Biochemist: One residue stands out at this site: a histidine on a strand, in a surface made mostly of leucine, glycine and positively charged residues. The target is a bacterial PTS EIIA type-2 domain-containing protein, and domains of this kind pass on phosphate through a histidine. The binder is a 77-residue minibinder.

Target sequence: MKLVDILEPGRIVHRLAATTKAQVLRELVQRGLVPPEANTELGVADEDQIVRVLEERERLGSTGIKDGLAIPHGKLERIDQIVACLGLAPQGIDFGALDGQPSRIFIVLLAPESAGGLHLKALARISRVFSDASLHQRLLDAADVETVWREITAEDQRY

Starting binder sequence: MRRLTYLEYLTAFAPFIEEADERGLVDDDFVDAFERAYKSYESGGDDSDSFLDYFGDYTDDDEFYRRFMRAFRRMSR

Predicted starting complex, target first:
Amino acid sequence: MKLVDILEPGRIVHRLAATTKAQVLRELVQRGLVPPEANTELGVADEDQIVRVLEERERLGSTGIKDGLAIPHGKLERIDQIVACLGLAPQGIDFGALDGQPSRIFIVLLAPESAGGLHLKALARISRVFSDASLHQRLLDAADVETVWREITAEDQRY
Amino acid sequence: MRRLTYLEYLTAFAPFIEEADERGLVDDDFVDAFERAYKSYESGGDDSDSFLDYFGDYTDDDEFYRRFMRAFRRMSR
Repeated sequence: MKLVDILEPGRIVHRLAATTKAQVLRELVQRGLVPPEANTELGVADEDQIVRVLEERERLGSTGIKDGLAIPHGKLERIDQIVACLGLAPQGIDFGALDGQPSRIFIVLLAPESAGGLHLKALARISRVFSDASLHQRLLDAADVETVWREITAEDQRY
Repeated sequence: MRRLTYLEYLTAFAPFIEEADERGLVDDDFVDAFERAYKSYESGGDDSDSFLDYFGDYTDDDEFYRRFMRAFRRMSR
């Protein structure tokens, strides 16, 4: 599985405006997962359910890993394929990360309920591509979505 | 140092999970075995034997098996 198989430029939020954990999850859903221009079965009417799914998973333990990376994720019955988005906040947001650092790169992952193997594969791919801290800085320094996407696709080809 | 969360644990195994996927080994049974291995790790137990039996059925590649089990045993200590 490649990251470009589950992510697209239209699901990149170049600069998150949120300042709190609850605000950032809603902004990621609103602008990254159900934007009006995205061609997907998910829409604005699904926003509240998706936020609840992500919040419920987050209550079991923070998905803020380390080095400013967070991977909010959950399962949703109505989809049959992975839906993902990326959001950037160079200023950092207190997401309750386990290393105590602010989170600056958010990759949200929604997986089908009945596809546990697909979920594991997607999380493994995200973890592998974003394990390089130099990629993090290049993404945070990127001036636009086109540059962010170019950096992701280049890194995705290396593994 | 505290025990890794599931997501941190998965991150450590990501290269091996991806290689297993390339070999067609990642299915629901693989996921179940991986999650049971994490539960054993989280509890401080040494339940790697059940995962060894399960994983051994999935590959004839001794080098791949040894690399994966070396990483798993390191995380289990």

Biochemist: What touches that histidine, and what surrounds it?

Structural biologist: The binder's L7, on helix 1, rests against the target's H73, along with T63, I65 and L123. Further along helix 1, L10 and I17 cover the target's L120 and A124, while E18 and D21 form salt bridges: E18 with R125 and R128, D21 with K121. Helix 2 adds V31, F30 and F34, all against L120. Keep in mind that the structures and the binding changes alike come from computation; no experiment stands behind them.

Biochemist: Start with D28T, on the binder's helix 2. Is this variant an improvement or a regression over the parent sequence?

Structural biologist: Neither; it is predicted to perform on par, so the parent sequence stays as it is. D28 only grazes the target's G116 and G117, and T28 touches G116 just as lightly. With so little contact at stake, trading a charged side chain for a small polar one probably changes little.

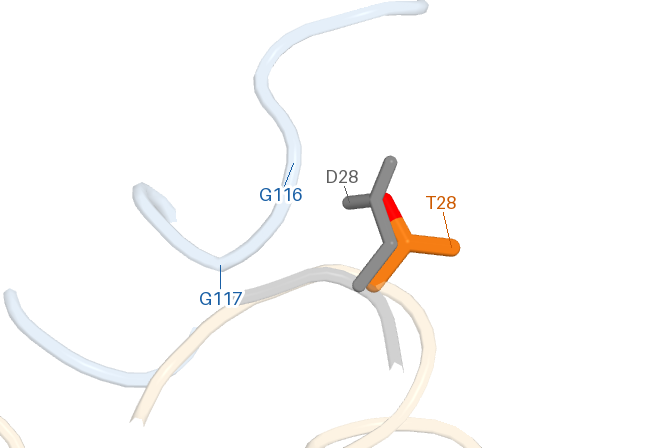
D28T beside the target's G116 and G117, with the old side chain in gray, the new one in orange and the target in blue. These views use one predicted model apiece and draw its polar contacts as dashes; the text goes by what most predictions agree on, which may be fewer bonds.

Biochemist: Next, two edits together on helix 1: E8Y and D21W. Describe the binding consequence.

Structural biologist: Decline, and the predicted drop is large. In the parent sequence, E8 lightly touches the target's I65 and L98, while D21 presses on K121 and forms a salt bridge with it. The model can't place Y8 or W21 reliably, so their new contacts can't be read. Losing a negative charge opposite K121 is a plausible cost, but the edits came together and the blame can't be divided.

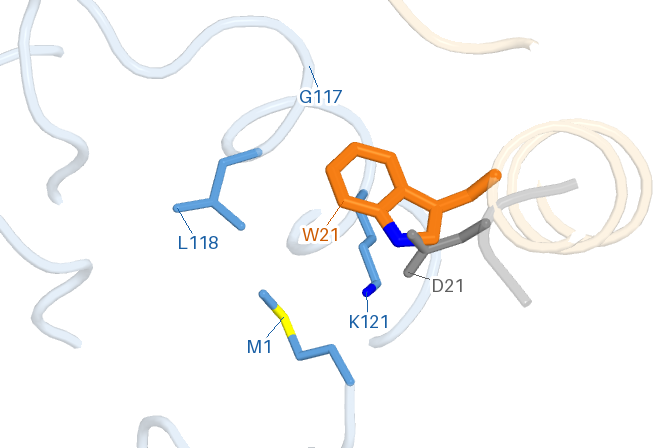
D21W near the target's M1, G117, L118 and K121.

Biochemist: Now L7Q, at the residue facing the histidine. Is the interaction with the target likely to be reinforced?

Structural biologist: No, the prediction is that it's undermined. L7 covers the target's T63, I65, H73 and L123, whereas Q7 keeps only I65. Nearby, the binder's L10 also loses A124. The likely reason is polarity: glutamine is a poor substitute for leucine against a largely nonpolar patch.

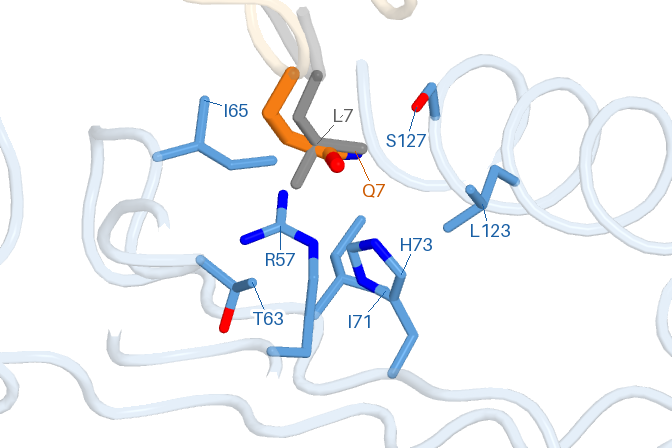
L7Q near the target's R57, T63, I65, I71, H73, L123 and S127.

Biochemist: Suppose V31A were present, on helix 2. Would this become a poorer binder of the target?

Structural biologist: No, a better one, by prediction. V31 sits on the target's L120; A31 stays there and also reaches G116. Elsewhere, the binder's P15 gains contact with R128, while R2 gives up L98. Perhaps the smaller side chain simply suits the glycine surface better. V31A is carried forward into the parent sequence.

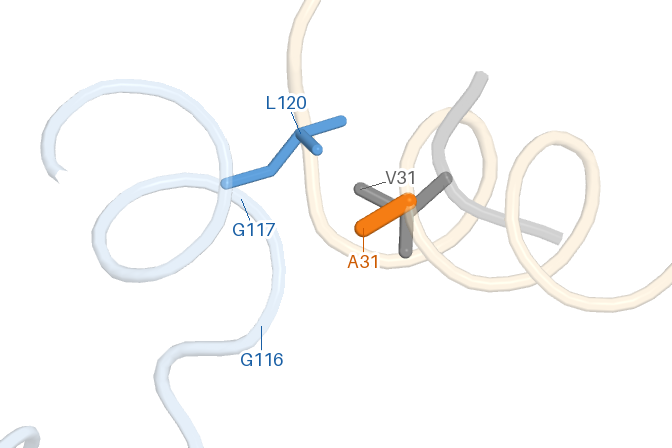
V31A beside the target's G116, G117 and L120.

Biochemist: With A31 in place, try L7M. Does that edit sacrifice binding strength?

Structural biologist: No, strength is predicted to be preserved, with no gain to carry forward. In this parent sequence, L7 lies against the target's T63, I65 and H73. M7 keeps I65 and H73, gives up T63, and picks up I71 and L123. Both side chains are nonpolar and similar in size, which may be why the exchange is even.

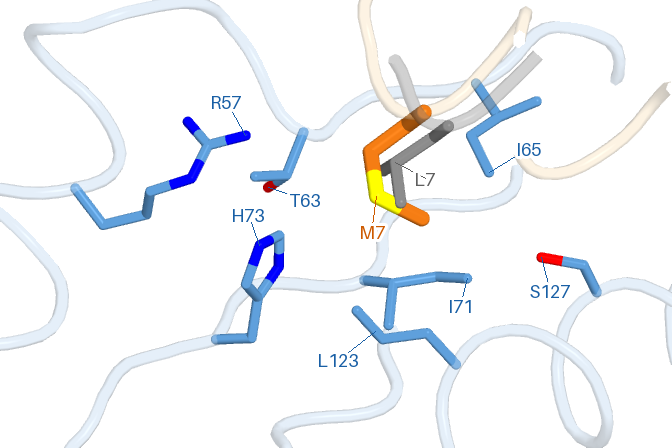
L7M near the target's R57, T63, I65, I71, H73, L123 and S127.

Biochemist: One turn along helix 1 is L10V. Does it reduce binding to the target?

Structural biologist: No, binding is expected to hold, and the parent sequence is unchanged. L10 covers the target's L120, L123 and A124, and V10 covers the same three. Valine is smaller but still nonpolar, and that seems to be enough here.

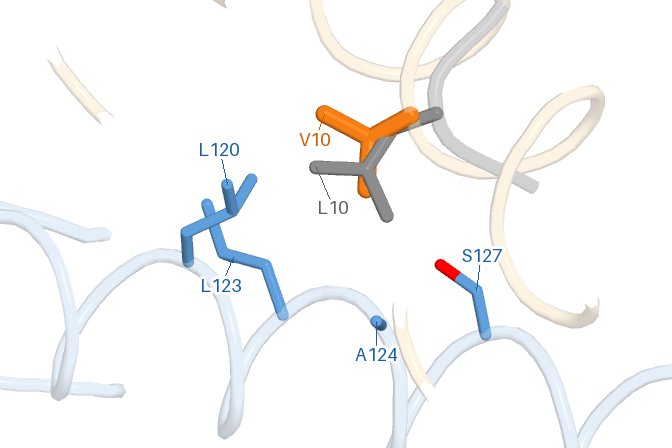
L10V near the target's L120, L123, A124 and S127.

Biochemist: V26K is in the loop between helices 1 and 2. Improvement or regression?

Structural biologist: A regression, and a large one in the prediction. V26 rests on the target's G117 and K121, but K26 has no lasting contact with the target. The losses spread: P15 leaves R128, A31 leaves G116, and the D28 side chain loses its hydrogen bond to the backbone of G116. A likely cause is charge, since the edit sets a positive lysine near the target's own K121.

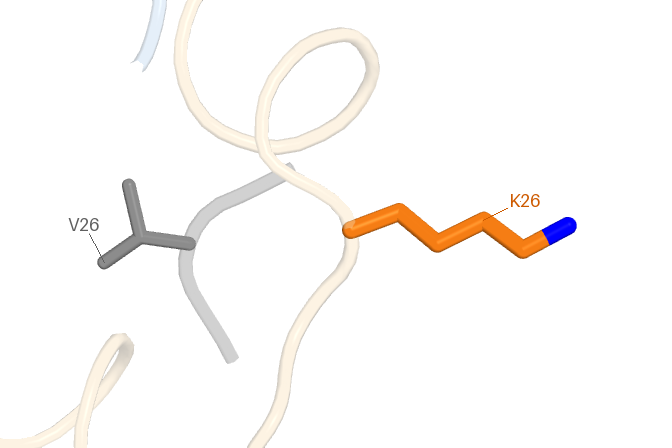
V26K, with the old binder laid onto the new pose and no target residue close enough to be drawn.

Biochemist: Two edits on helix 2 now, D28W and A31N. What happens to binding?

Structural biologist: Decline, again large by prediction. In the parent sequence, the D28 side chain hydrogen-bonds to the backbone of the target's G116 and G117. W28 rests on E113 and G116 instead. A31 sits against G116 and L120, while N31 merely grazes K75, H119 and L120. On helix 1, L7 also loses H73. Tryptophan is much bulkier than aspartate, and asparagine is more polar than alanine. Either could hurt, and this variant can't say which does.

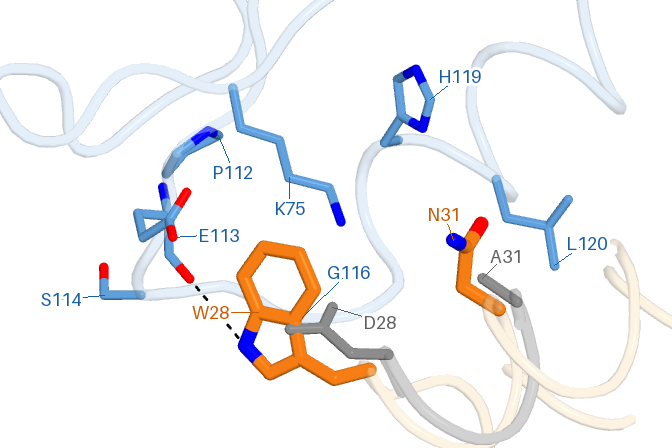
D28W and A31N, with the old binder laid onto the new pose, near the target's K75, P112, E113, S114, G116, H119 and L120.

Biochemist: Then L10M with A31I, one edit on each helix. Is the interaction likely to be reinforced?

Structural biologist: No, it is predicted to be badly undermined. M10 keeps the target's L120 and L123 but loses A124. I31 trades G116 and L120 for G117. The D28 side chain loses its hydrogen bonds to both glycine backbones, and P15 loses R128, though R2 gains L98. Isoleucine's extra bulk at position 31 is a suspect, but the pair isn't separated here.

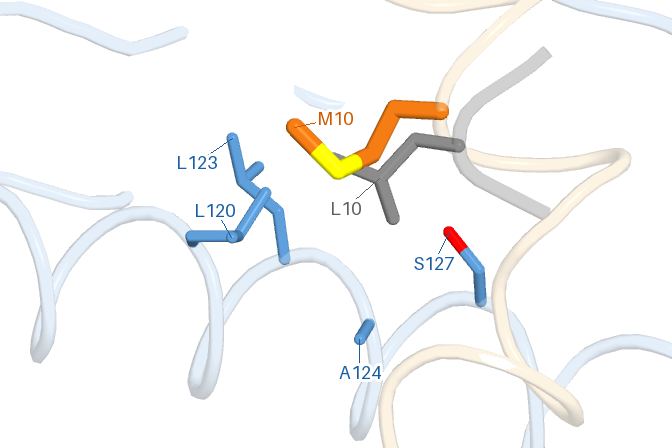
L10M near the target's L120, L123, A124 and S127.

Biochemist: Suppose I17M were present, in the second half of helix 1. A poorer binder?

Structural biologist: Yes, a poorer one, according to the prediction. Yet I17 and M17 rest on the same two target residues, L120 and A124. The contacts don't explain the loss, so I'd leave the cause open.

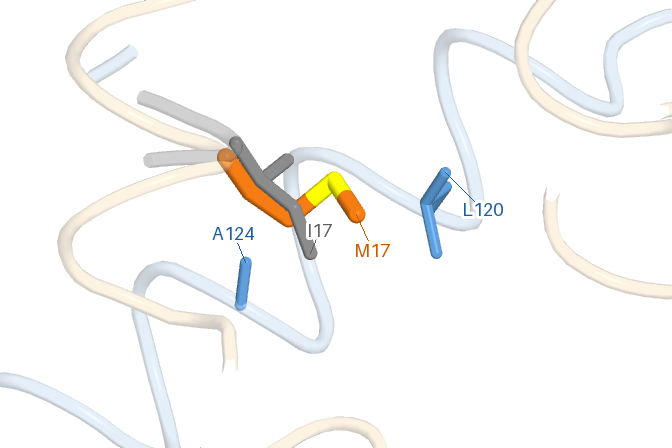
I17M beside the target's L120 and A124.

Biochemist: P15S is also on helix 1. Does it sacrifice binding strength?

Structural biologist: No, the predicted strength is preserved, and the parent sequence carries on unchanged. P15 lies against the target's R128, and so does S15. R2 also gains L98. Since the contact with R128 survives, either small residue seems to serve.

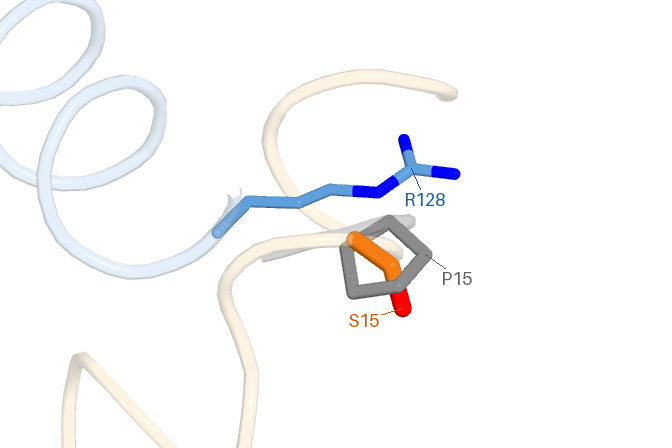
P15S beside the target's R128.

Biochemist: Back to helix 2, with F30D. Does that reduce binding to the target?

Structural biologist: Yes, it is predicted to reduce it. F30 covers the target's L120, while D30 has no steady contact with the target at all. That fits plain chemistry: a small charged side chain can't replace a large aromatic one against a leucine.

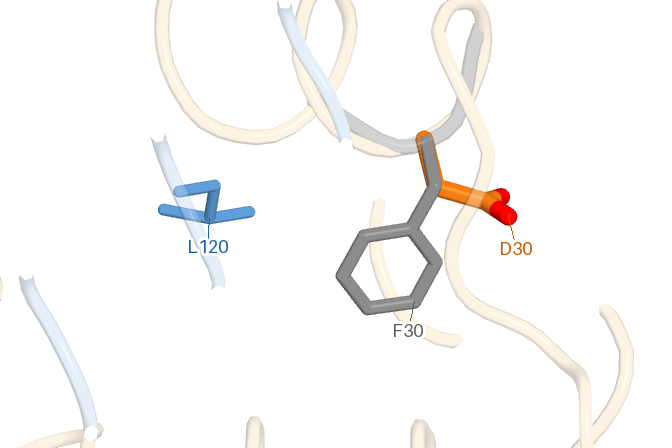
F30D beside the target's L120.

Biochemist: A31M tests position 31 alone. Is it an improvement or a regression over the parent sequence?

Structural biologist: A regression, by prediction. A31 touches the target's G116 and L120; M31 keeps L120 but loses G116, and P15 loses R128 as well. Methionine is nonpolar too, so size is the likelier problem. This edit stands alone, which makes it clearer evidence than the paired variants.

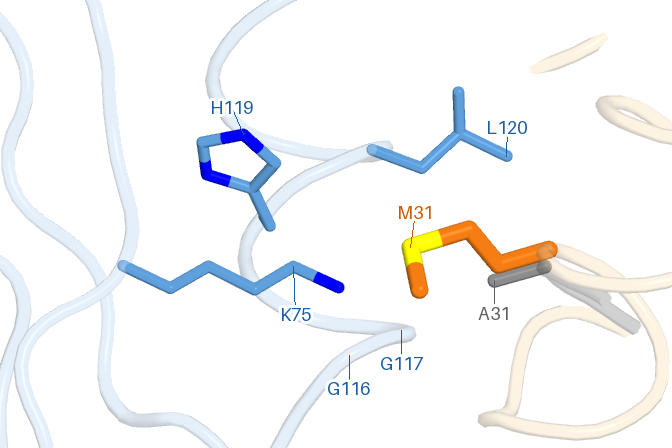
A31M near the target's K75, G116, G117, H119 and L120.

Biochemist: E18Y is at the arginine end of helix 1. A verdict on its effect on binding?

Structural biologist: Decline, with a large predicted loss. E18 forms salt bridges with the target's R125 and R128. Y18 still lies against both arginines, and R2 even gains L98, but tyrosine carries no negative charge to pair with them. Losing that charge is the probable reason.

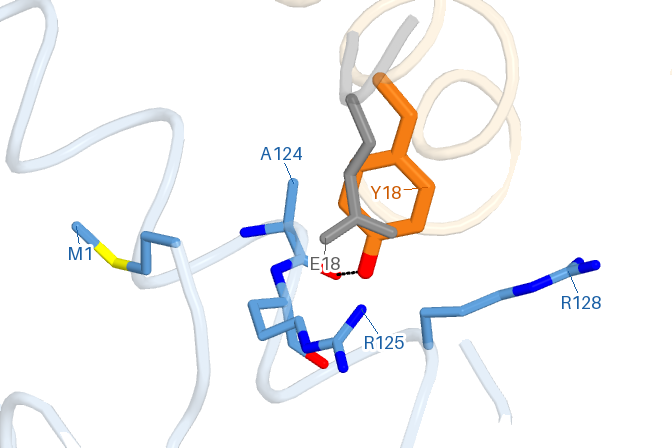
E18Y near the target's M1, A124, R125 and R128.

Biochemist: Another pair on helix 2: D28N and A37L. Is the interaction likely to be reinforced?

Structural biologist: Yes, likely reinforced, as the prediction has it. The D28 side chain hydrogen-bonds to the backbone of the target's G116 and G117; N28 does the same and adds the backbone of S114. Neither A37 nor L37 has a steady contact with the target. The extra hydrogen bond is a reasonable explanation, but the edits weren't tested apart. Both are carried forward.

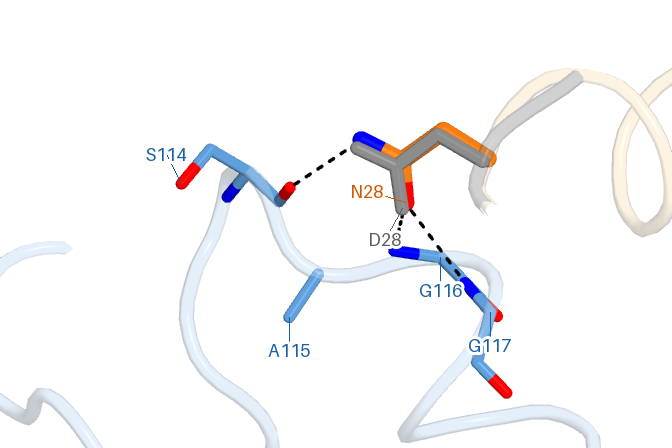
D28N near the target's S114, A115, G116 and G117.

Biochemist: On that new parent sequence, take L10V again, now with S50R on helix 3. Would this be a poorer binder?

Structural biologist: No, about as good as before, the prediction says. V10 covers the same target residues as L10: L120, L123 and A124. Neither S50 nor R50 has a steady contact with the target, though E8 gains L98. The result agrees with L10V alone, and the parent sequence stands.

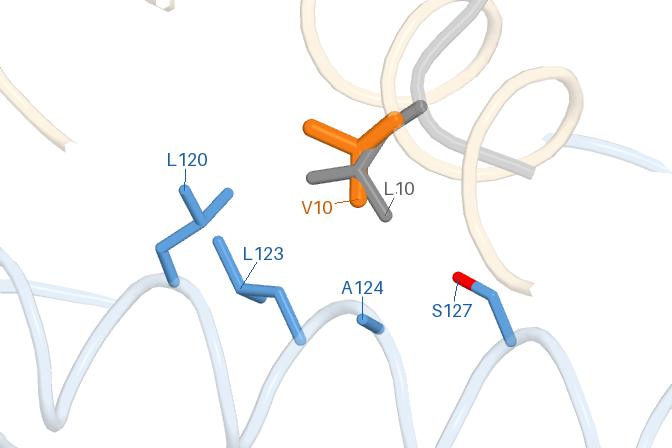
L10V near the target's L120, L123, A124 and S127.

Biochemist: So which sequence is the overall best?

Structural biologist: The parent sequence with V31A, D28N and A37L, which is predicted to bind better than the starting design.

Final binder sequence: MRRLTYLEYLTAFAPFIEEADERGLVDNDFADAFERLYKSYESGGDDSDSFLDYFGDYTDDDEFYRRFMRAFRRMSR

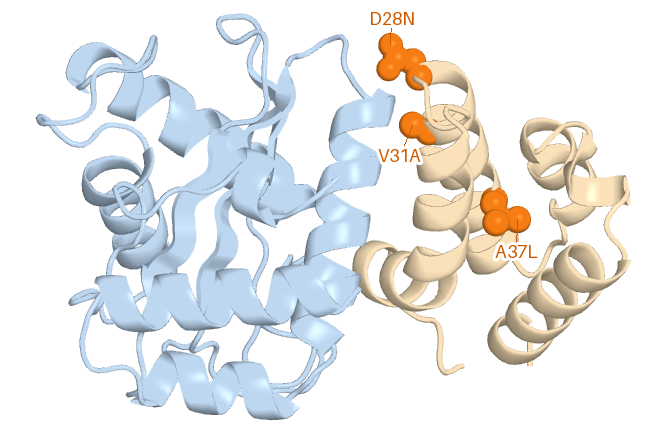
The whole final complex, with the target in pale blue, the binder in pale orange and the side chains that differ from the start as orange spheres.

Biochemist: What, then, does this target want from a binder?

Structural biologist: The predictions favor a nonpolar face on helix 1. Position 7 should be nonpolar to cover I65 and H73: leucine and methionine do equally well, and glutamine does worse. Position 10 accepts leucine or valine over L120, L123 and A124. At 17, isoleucine is preferred to methionine, for reasons the contacts don't show.

The target's positive charges call for negative partners. E18 answers R125 and R128, and tyrosine there costs a lot. D21 pairs with K121, though its only replacement came alongside another edit. Near that same lysine, position 26 favors valine, and a positive side chain is best avoided.

On helix 2, position 31 wants to be small. Alanine beats valine and methionine, while isoleucine and asparagine appeared only in poor pairs. Position 30 needs an aromatic side chain on L120, not a charged one. At 28, a side chain that can hydrogen-bond to the glycine backbones looks useful. Asparagine is the best candidate, with the doubt that A37L arrived with it; bulky tryptophan appeared only in a failing pair.

Biochemist: And where is there freedom?

Structural biologist: Position 15 tolerates proline or serine beside R128. T11, which hydrogen-bonds to S127, and F34, which covers L120, were never varied, so their importance remains an assumption.